# Substitutions in a minibinder against a Phytoplasma DUF2963 protein

The target is a DUF2963 domain-containing protein from Phytoplasma.

Target sequence: MTKKIMYKADDKTIDFIVEYNDKGQRIKEIDYKPDGKTIHYISEFNDKGQKIKEITYYPNGKTIHYISEFNDKGQMIKEIFYCIDGETIDCIEEFNDKGRIIKKIIYRYENKN

Starting binder sequence: QEFDKLKPGEQIMIPVIRNGKPRDVHVLKDKNGDLFAAITDPGEPPNVLEFLVVTPEELEKLL

This is the structural model for those sequences.
């Protein structure tokens, strides 16, 4: 496994980090916000170079906002949204092959406004 | 139709009688204007609601 750090034009600020398997195929990518320190999203790839998963963080760069899942045609099939704590599921959406939402699972926690 | 007045992001509950039994039909309109429905028994705790996309015609048959 090999990691490469890609910098912005200033050669100081991290743009993204890529991880490769032993066959030289990209398996993971960490994309940073413009400050080069706060994670924006992390992508995972299959052995055909296709994105299969993406983890997007809240603006704090520490708690997960949502996880997106993709099929082998690059189409989104599912998104899991989290509350600000990055641990509690807020809702889940499922998509058809045309990119339309066909199912929403909505979680309600007993907490009167 | 009551659901014709839903704004994107709004949810309503419509109590109905199906096969002689009371049921609660939950209707959600998402940001794209698509309608979603979930059916629950009255009094059941709504910790998790599973909404499925419906056409207006399909929704009318649930009501």
């Amino acid at each position: 496994m090999t990691k490469k750090i890609m910098y912005k034009a200033d050669d100081k600020t991290i743009d993204f980090i890529v991880e490769y398997n032993d066959k030289g195929q990209r398996i993971k990518e960490i994309d940073y916000k413009p400050d080069g320190k706060t994670i924006h999203y992390i992508s995972e790839f299959n052995d055909k170079g296709q994105k299969i998963k993406e983890i997007t963080y809240y603006p704090n760069g520490k708690t997960i906002h949502y996880i997106s899942e993709f099929n082998d045609k690059g189409q989104m099939i599912k998104e899991i949204f989290y509350c600000i704590d990055g641990e509690t599921i807020d809702c889940i959406e499922e998509f058809n092959d045309k990119g339309r939402i066909i199912k929403k699972i909505i979680y309600r926690y007993e907490n009167k406004n | 139709q009551e659901f014709d007045k839903l704004k994107p992001g709004e949810q309503i509950m419509i109590p109905v009688i199906r096969n002689g039994k009371p049921r609660d039909v939950h209707v959600l309109k998402d940001k794209n204007g698509d309608l979603f429905a979930a059916i629950t028994d009255p009094g059941e705790p709504p910790n998790v609601l599973e909404f499925l996309v419906v056409t207006p015609e399909e929704l009318e048959k649930l009501l």

All structures and effects on binding described here are computed predictions, plausible but not measured.

## The central strands and adjoining loop

The first variant gives the binder valine in place of Phe36 and tyrosine in place of Asn47. Its predicted affinity stands far below that of the starting design, which remains the current lead. Phe36, on strand 3, lies against target Ile101, Ile102 and Lys104, while loop residue Asn47 forms a backbone hydrogen bond with target Arg108. Valine would cover less nonpolar surface, but the variant has no reliable placement from which to judge either change.

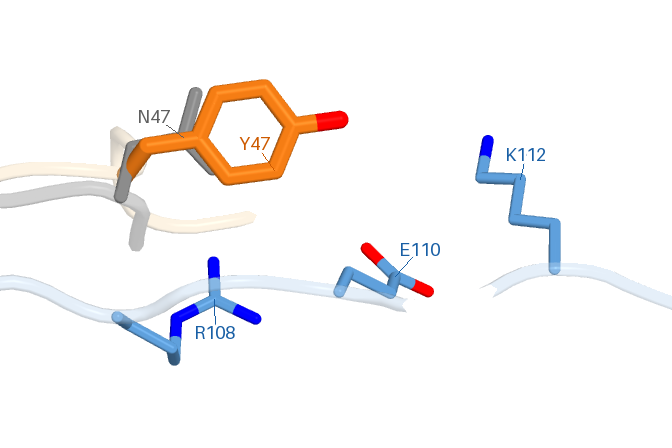
Tyrosine (orange) in place of binder Asn47 (gray), with target Arg108, Glu110 and Lys112 (blue). Here and below, any dashes link polar atoms that lie close in one sampled model; the text goes by what most predictions agree on, which may be fewer bonds.

Carrying tyrosine in place of both Leu28 and Phe36, and phenylalanine in place of both Leu49 and Leu52, the binder is severely impaired in predicted binding. In the lead, Leu28 and Phe36 meet target Lys104, while strand 4 residues Leu49 and Leu52 meet target Ile106 and Lys103, respectively. The larger side chains may crowd these sites, although their new arrangement is uncertain.

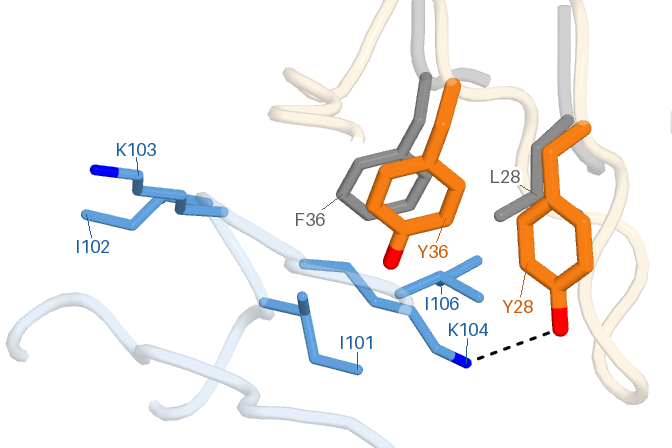
Tyrosines in place of binder Phe36 and Leu28, with target Ile101 to Lys104 and Ile106.

Modelled binding deteriorates with leucine in place of both Gln11 and Phe51. Neither residue at position 11 makes a steady target contact. Leu51 keeps the backbone hydrogen bond to target Lys104 and still touches target Ile106, but loses the ring's packing against Lys104, whose long methylene chain may suit an aromatic face. Binder Phe36 also shifts from target Ile102 toward Lys103.

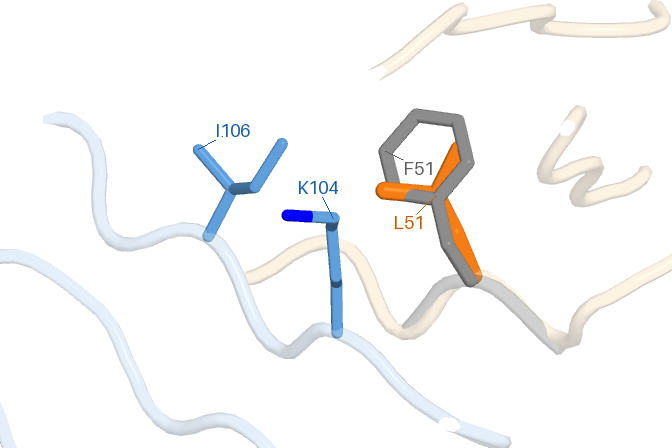
Leucine in place of binder Phe51, with target Lys104 and Ile106.

Once lysine is put in place of Phe36 and aspartate in place of Glu50, the predicted interaction is badly undermined. No dependable complex emerges. Lysine would bring positive charge near target Lys104, and the shorter aspartate might miss the salt bridge that Glu50 makes with target Lys103.

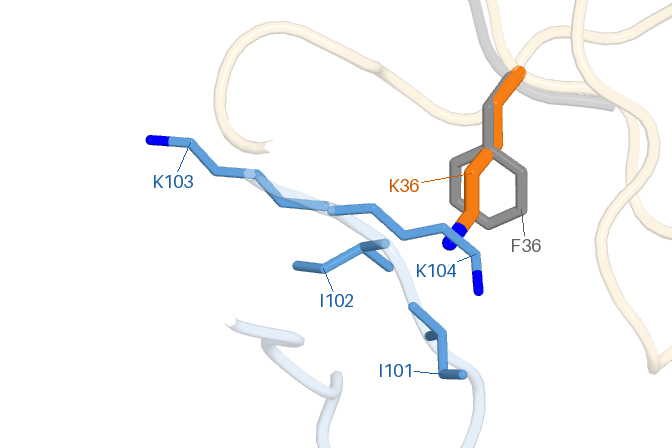
Lysine in place of binder Phe36, overlaid on the earlier design's pose, with target Ile101 to Lys104.

## Along the pairing strand

Much weaker binding is computed for aspartate in place of Asn47, glutamine in place of Val48, alanine in place of Leu52 and isoleucine in place of Val53. In the lead, these positions span a run of backbone hydrogen bonds from target Arg108 to Ile102, with Val48 against target Tyr107 and Leu52 against target Lys103. Polar glutamine and small alanine could weaken that packing, but the variant cannot be positioned reliably.

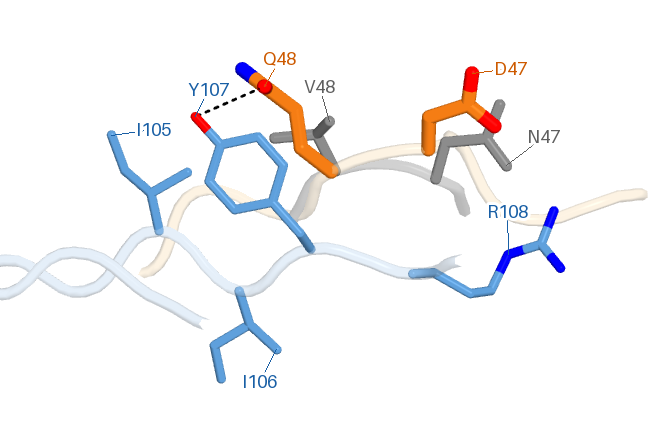
Glutamine in place of binder Val48 and aspartate in place of Asn47, with target Ile105 to Arg108.

With tryptophan in place of Val48 and isoleucine in place of Leu49, predicted affinity stands far below that of the current lead. The original pair supplies contact with target Tyr107 and a backbone hydrogen bond to target Ile106. A bulky indole or an added beta branch might disturb this fit; the new contacts are too uncertain to tell.

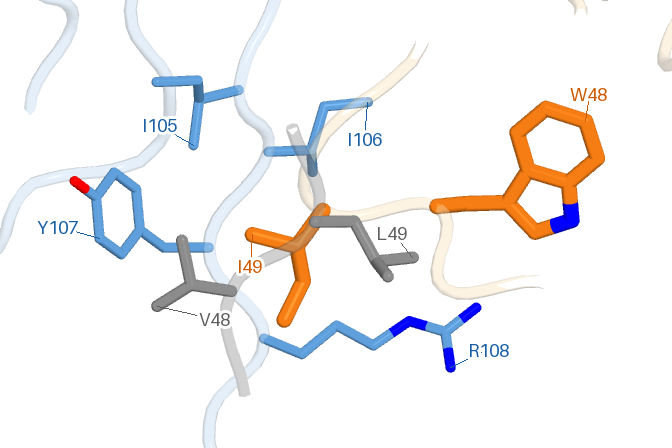
Isoleucine in place of binder Leu49 and tryptophan in place of Val48, with target Ile105 to Arg108.

Carrying serine in place of Val16, valine in place of Pro46, methionine in place of Val53 and lysine in place of Pro56, the binder is essentially unchanged in predicted binding. Positions 16 and 56 make no steady target contact, and position 46 only grazes target Arg108 with either residue. Met53 preserves the backbone hydrogen bond and nonpolar contact with target Ile102, though binder Asp30 loses touch with target Lys104. The starting design remains the lead.

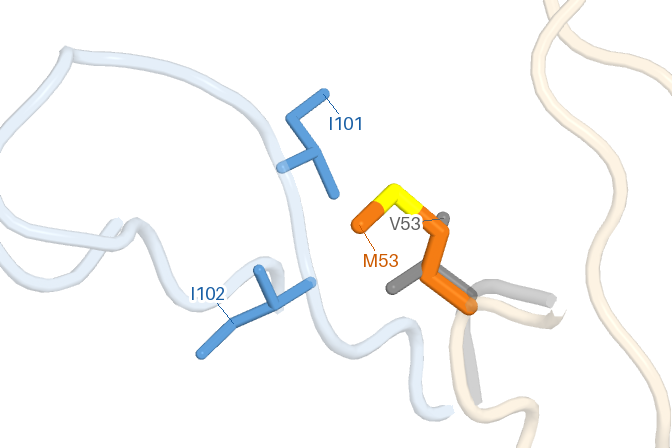
Methionine in place of binder Val53, with target Ile101 and Ile102.

## Around target Arg100 to Lys104

With tryptophan in place of Phe3 and tyrosine in place of Leu52, modelled binding improves, and this variant becomes the current lead. Tyr52 rests against target Lys103 as leucine does and adds a hydrogen bond to it. That bond may help, but an indirect effect of Trp3, which makes no steady target contact, cannot be excluded.

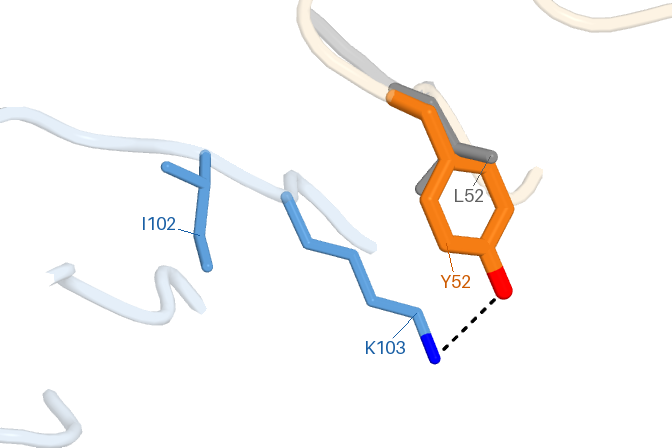
Tyrosine in place of binder Leu52, with target Ile102 and Lys103.

Once lysine is put in place of Pro45 and leucine in place of Val53, the predicted interaction is strengthened, and both substitutions carry forward. Leu53 retains the backbone bond and packing with target Ile102 and also reaches target Arg100. Lys45 has less contact with target Arg108 than proline does, so leucine's added reach is the more apparent explanation, though it is not tested alone.

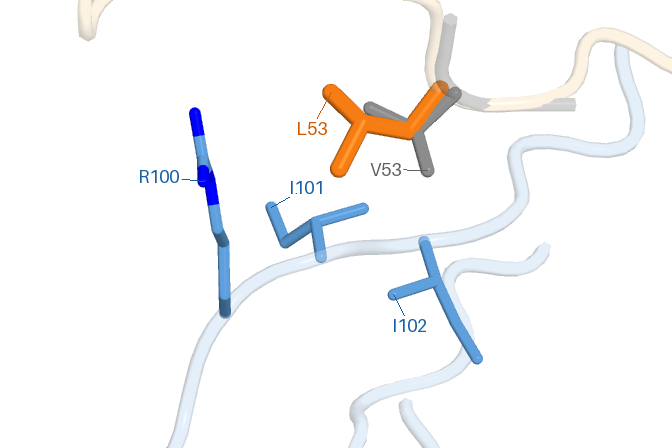
Leucine in place of binder Val53, with target Arg100, Ile101 and Ile102.

For glycine in place of His26, glutamine in place of Asp30, methionine in place of Phe36 and isoleucine in place of Leu53, the computed result is much weaker binding. Ile53 keeps the existing contacts, while Gly26 gives up a marginal one with target Arg108. Met36 trades target Ile102 for Lys103, and Gln30 moves from target Lys104 to Ile101. Binder Leu28 and Glu50 also lose their packing against target Lys104 and Lys103, respectively, suggesting a looser fit around these lysines.

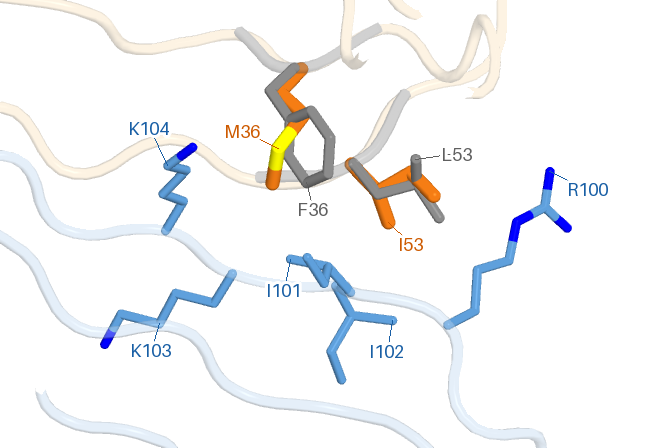
Methionine in place of binder Phe36 and isoleucine in place of Leu53, with target Arg100 to Lys104.

## Target Tyr109 and the neighboring strand

With isoleucine in place of Met13, asparagine in place of Asp24, glutamate in place of Asn47 and leucine in place of Tyr52, predicted affinity stands above that of the current lead. All four carry forward. Glu47 keeps the backbone bond to target Arg108, adds one to target Tyr109 and touches target Glu110 despite their like charges. Binder Gln11 and His26 now hydrogen-bond to target Tyr109 as well.

This wider interface plausibly explains the gain, although no single substitution can be credited. Positions 13 and 24 make no steady target contact. Tyr52 already lacks its hydrogen bond in the preceding lead, and leucine preserves the remaining contact with target Lys103.

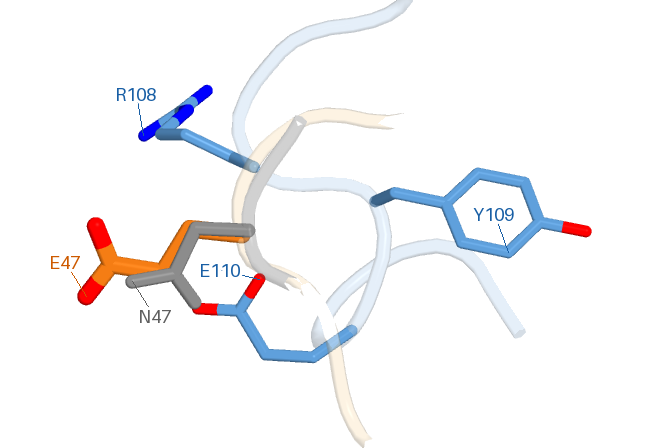
Glutamate in place of binder Asn47, with target Arg108, Tyr109 and Glu110.

Carrying threonine in place of Glu50 and glutamine in place of Leu52, the binder is greatly impaired in predicted binding. Neutral Thr50 still touches target Lys103 but cannot form the salt bridge, and Gln52 only brushes that lysine and target Ile102. The hydrogen bonds from binder Gln11 and His26 to target Tyr109 also disappear, so the disturbance seems to spread along the interface.

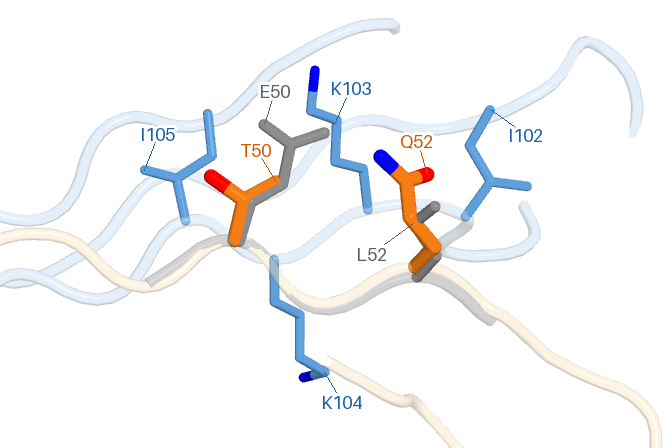
Threonine in place of binder Glu50 and glutamine in place of Leu52, with target Ile102 to Ile105.

With glutamine in place of Glu47 and alanine in place of Phe51, modelled binding deteriorates. Gln47 keeps the backbone bonds and removes the like charge beside target Glu110. Ala51 keeps its backbone bond but loses the ring's contacts with target Lys104, Ile106 and Tyr109, while binder Leu28 shifts from target Lys104 to Ile106. The lost packing probably outweighs any electrostatic relief.

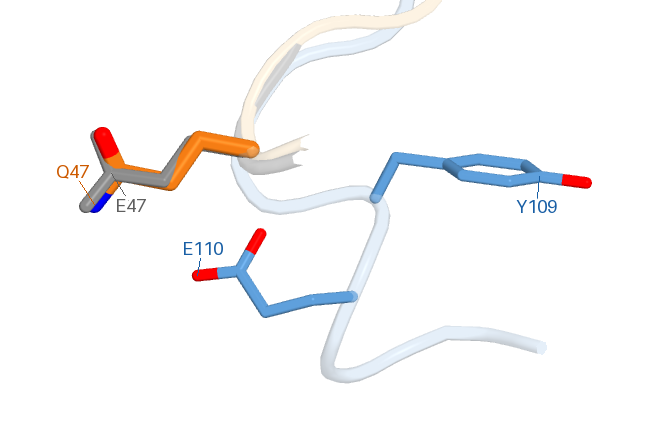
Glutamine in place of binder Glu47, with target Tyr109 and Glu110.

## The binder's aromatic positions

Once tyrosine is put in place of Phe51 and glutamate in place of Leu53, the predicted interaction is severely undermined. There is no trustworthy bound structure to inspect. A hydroxyl may fit poorly among target Lys104, Ile106 and Tyr109, and a carboxylate may be unfavorable against target Ile102, even with target Arg100 nearby.

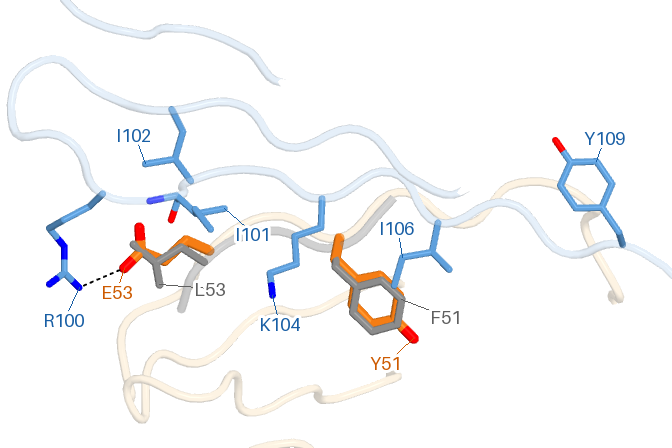
Tyrosine in place of binder Phe51 and glutamate in place of Leu53, with target Arg100, Ile102, Lys104, Ile106 and Tyr109.

For arginine in place of His26, tryptophan in place of Phe36, tyrosine in place of Glu47 and leucine in place of Phe51, far weaker binding is computed. In the lead, His26, Glu47 and Phe51 all engage target Tyr109, and Phe36 covers target Ile101 to Lys104. Both regions change at once, and the variant's placement is too uncertain to identify a cause.

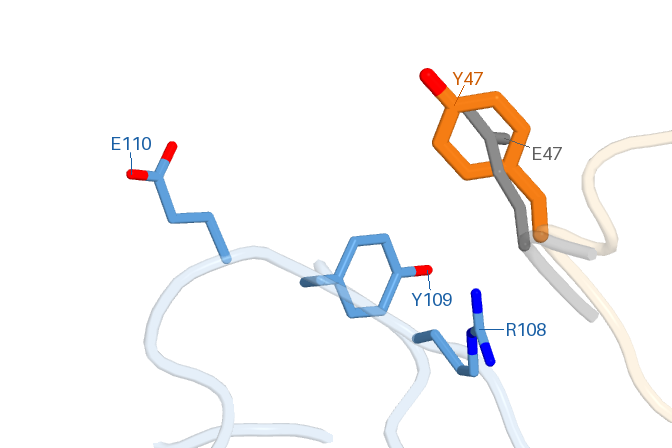
Tyrosine in place of binder Glu47, with target Arg108, Tyr109 and Glu110.

With tyrosine in place of Phe36 and valine in place of Leu52, predicted affinity stands far below that of the current lead. Tyr36 gains a hydrogen bond to the backbone of target Ile101 but loses contact with target Ile102 and Lys103. The shorter Val52 also leaves target Lys103 and only skims Ile102. The new bond apparently does not offset the lost packing.

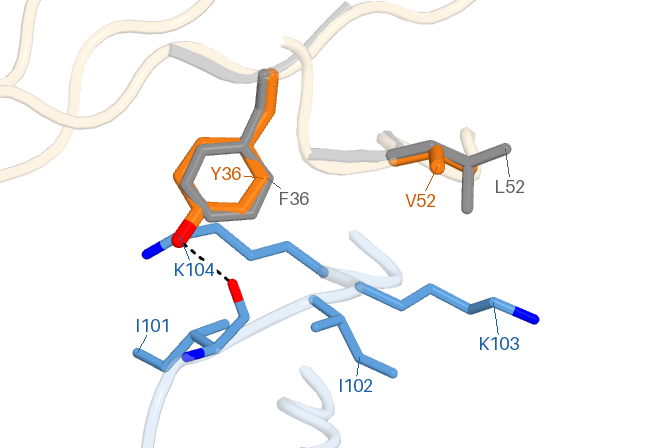
Tyrosine in place of binder Phe36 and valine in place of Leu52, with target Ile101 to Lys104.

## The whole interface

The best design carries Trp3, Ile13, Asn24, Lys45, Glu47 and Leu53, with position 52 restored to leucine. It is predicted to bind far better than the starting design, through a confidently modelled interface.

Final binder sequence: QEWDKLKPGEQIIIPVIRNGKPRNVHVLKDKNGDLFAAITDPGEKPEVLEFLLVTPEELEKLL

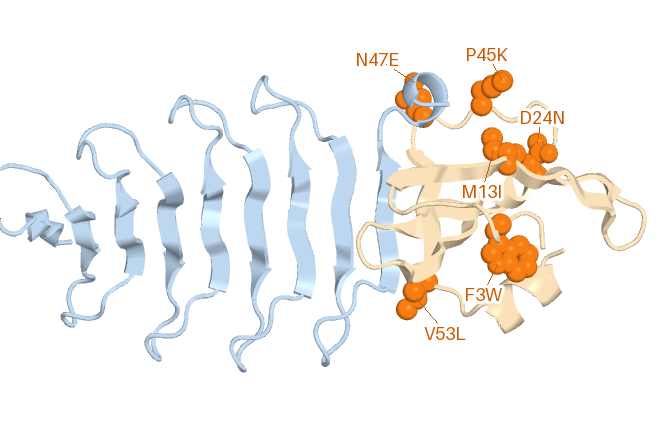
The final complex, with the target pale blue, the binder pale orange and side chains that differ from the start as orange spheres.

The predictions favor a binder whose backbone pairs with the target's Ile102 to Tyr109 segment through positions 47, 49, 51 and 53. They favor phenylalanine at binder positions 36 and 51, against the target's isoleucines and lysine chains, with valine at 48 and leucine at 28, 49, 52 and 53. Acidic residues at 30, 34 and 50 complement target Lys104, Arg100 and Lys103, respectively, while binder Gln11 and His26 offer hydrogen bonds to target Tyr109.

Because substitutions always come in groups, these individual preferences are inferences. Still, every variant that replaces Phe36, Glu50 or Phe51 is predicted to bind worse, even when the replacement is chemically similar. The predictions also argue against alanine, valine or glutamine at binder position 52, a bulky or polar residue at 48, and an acidic residue at 53.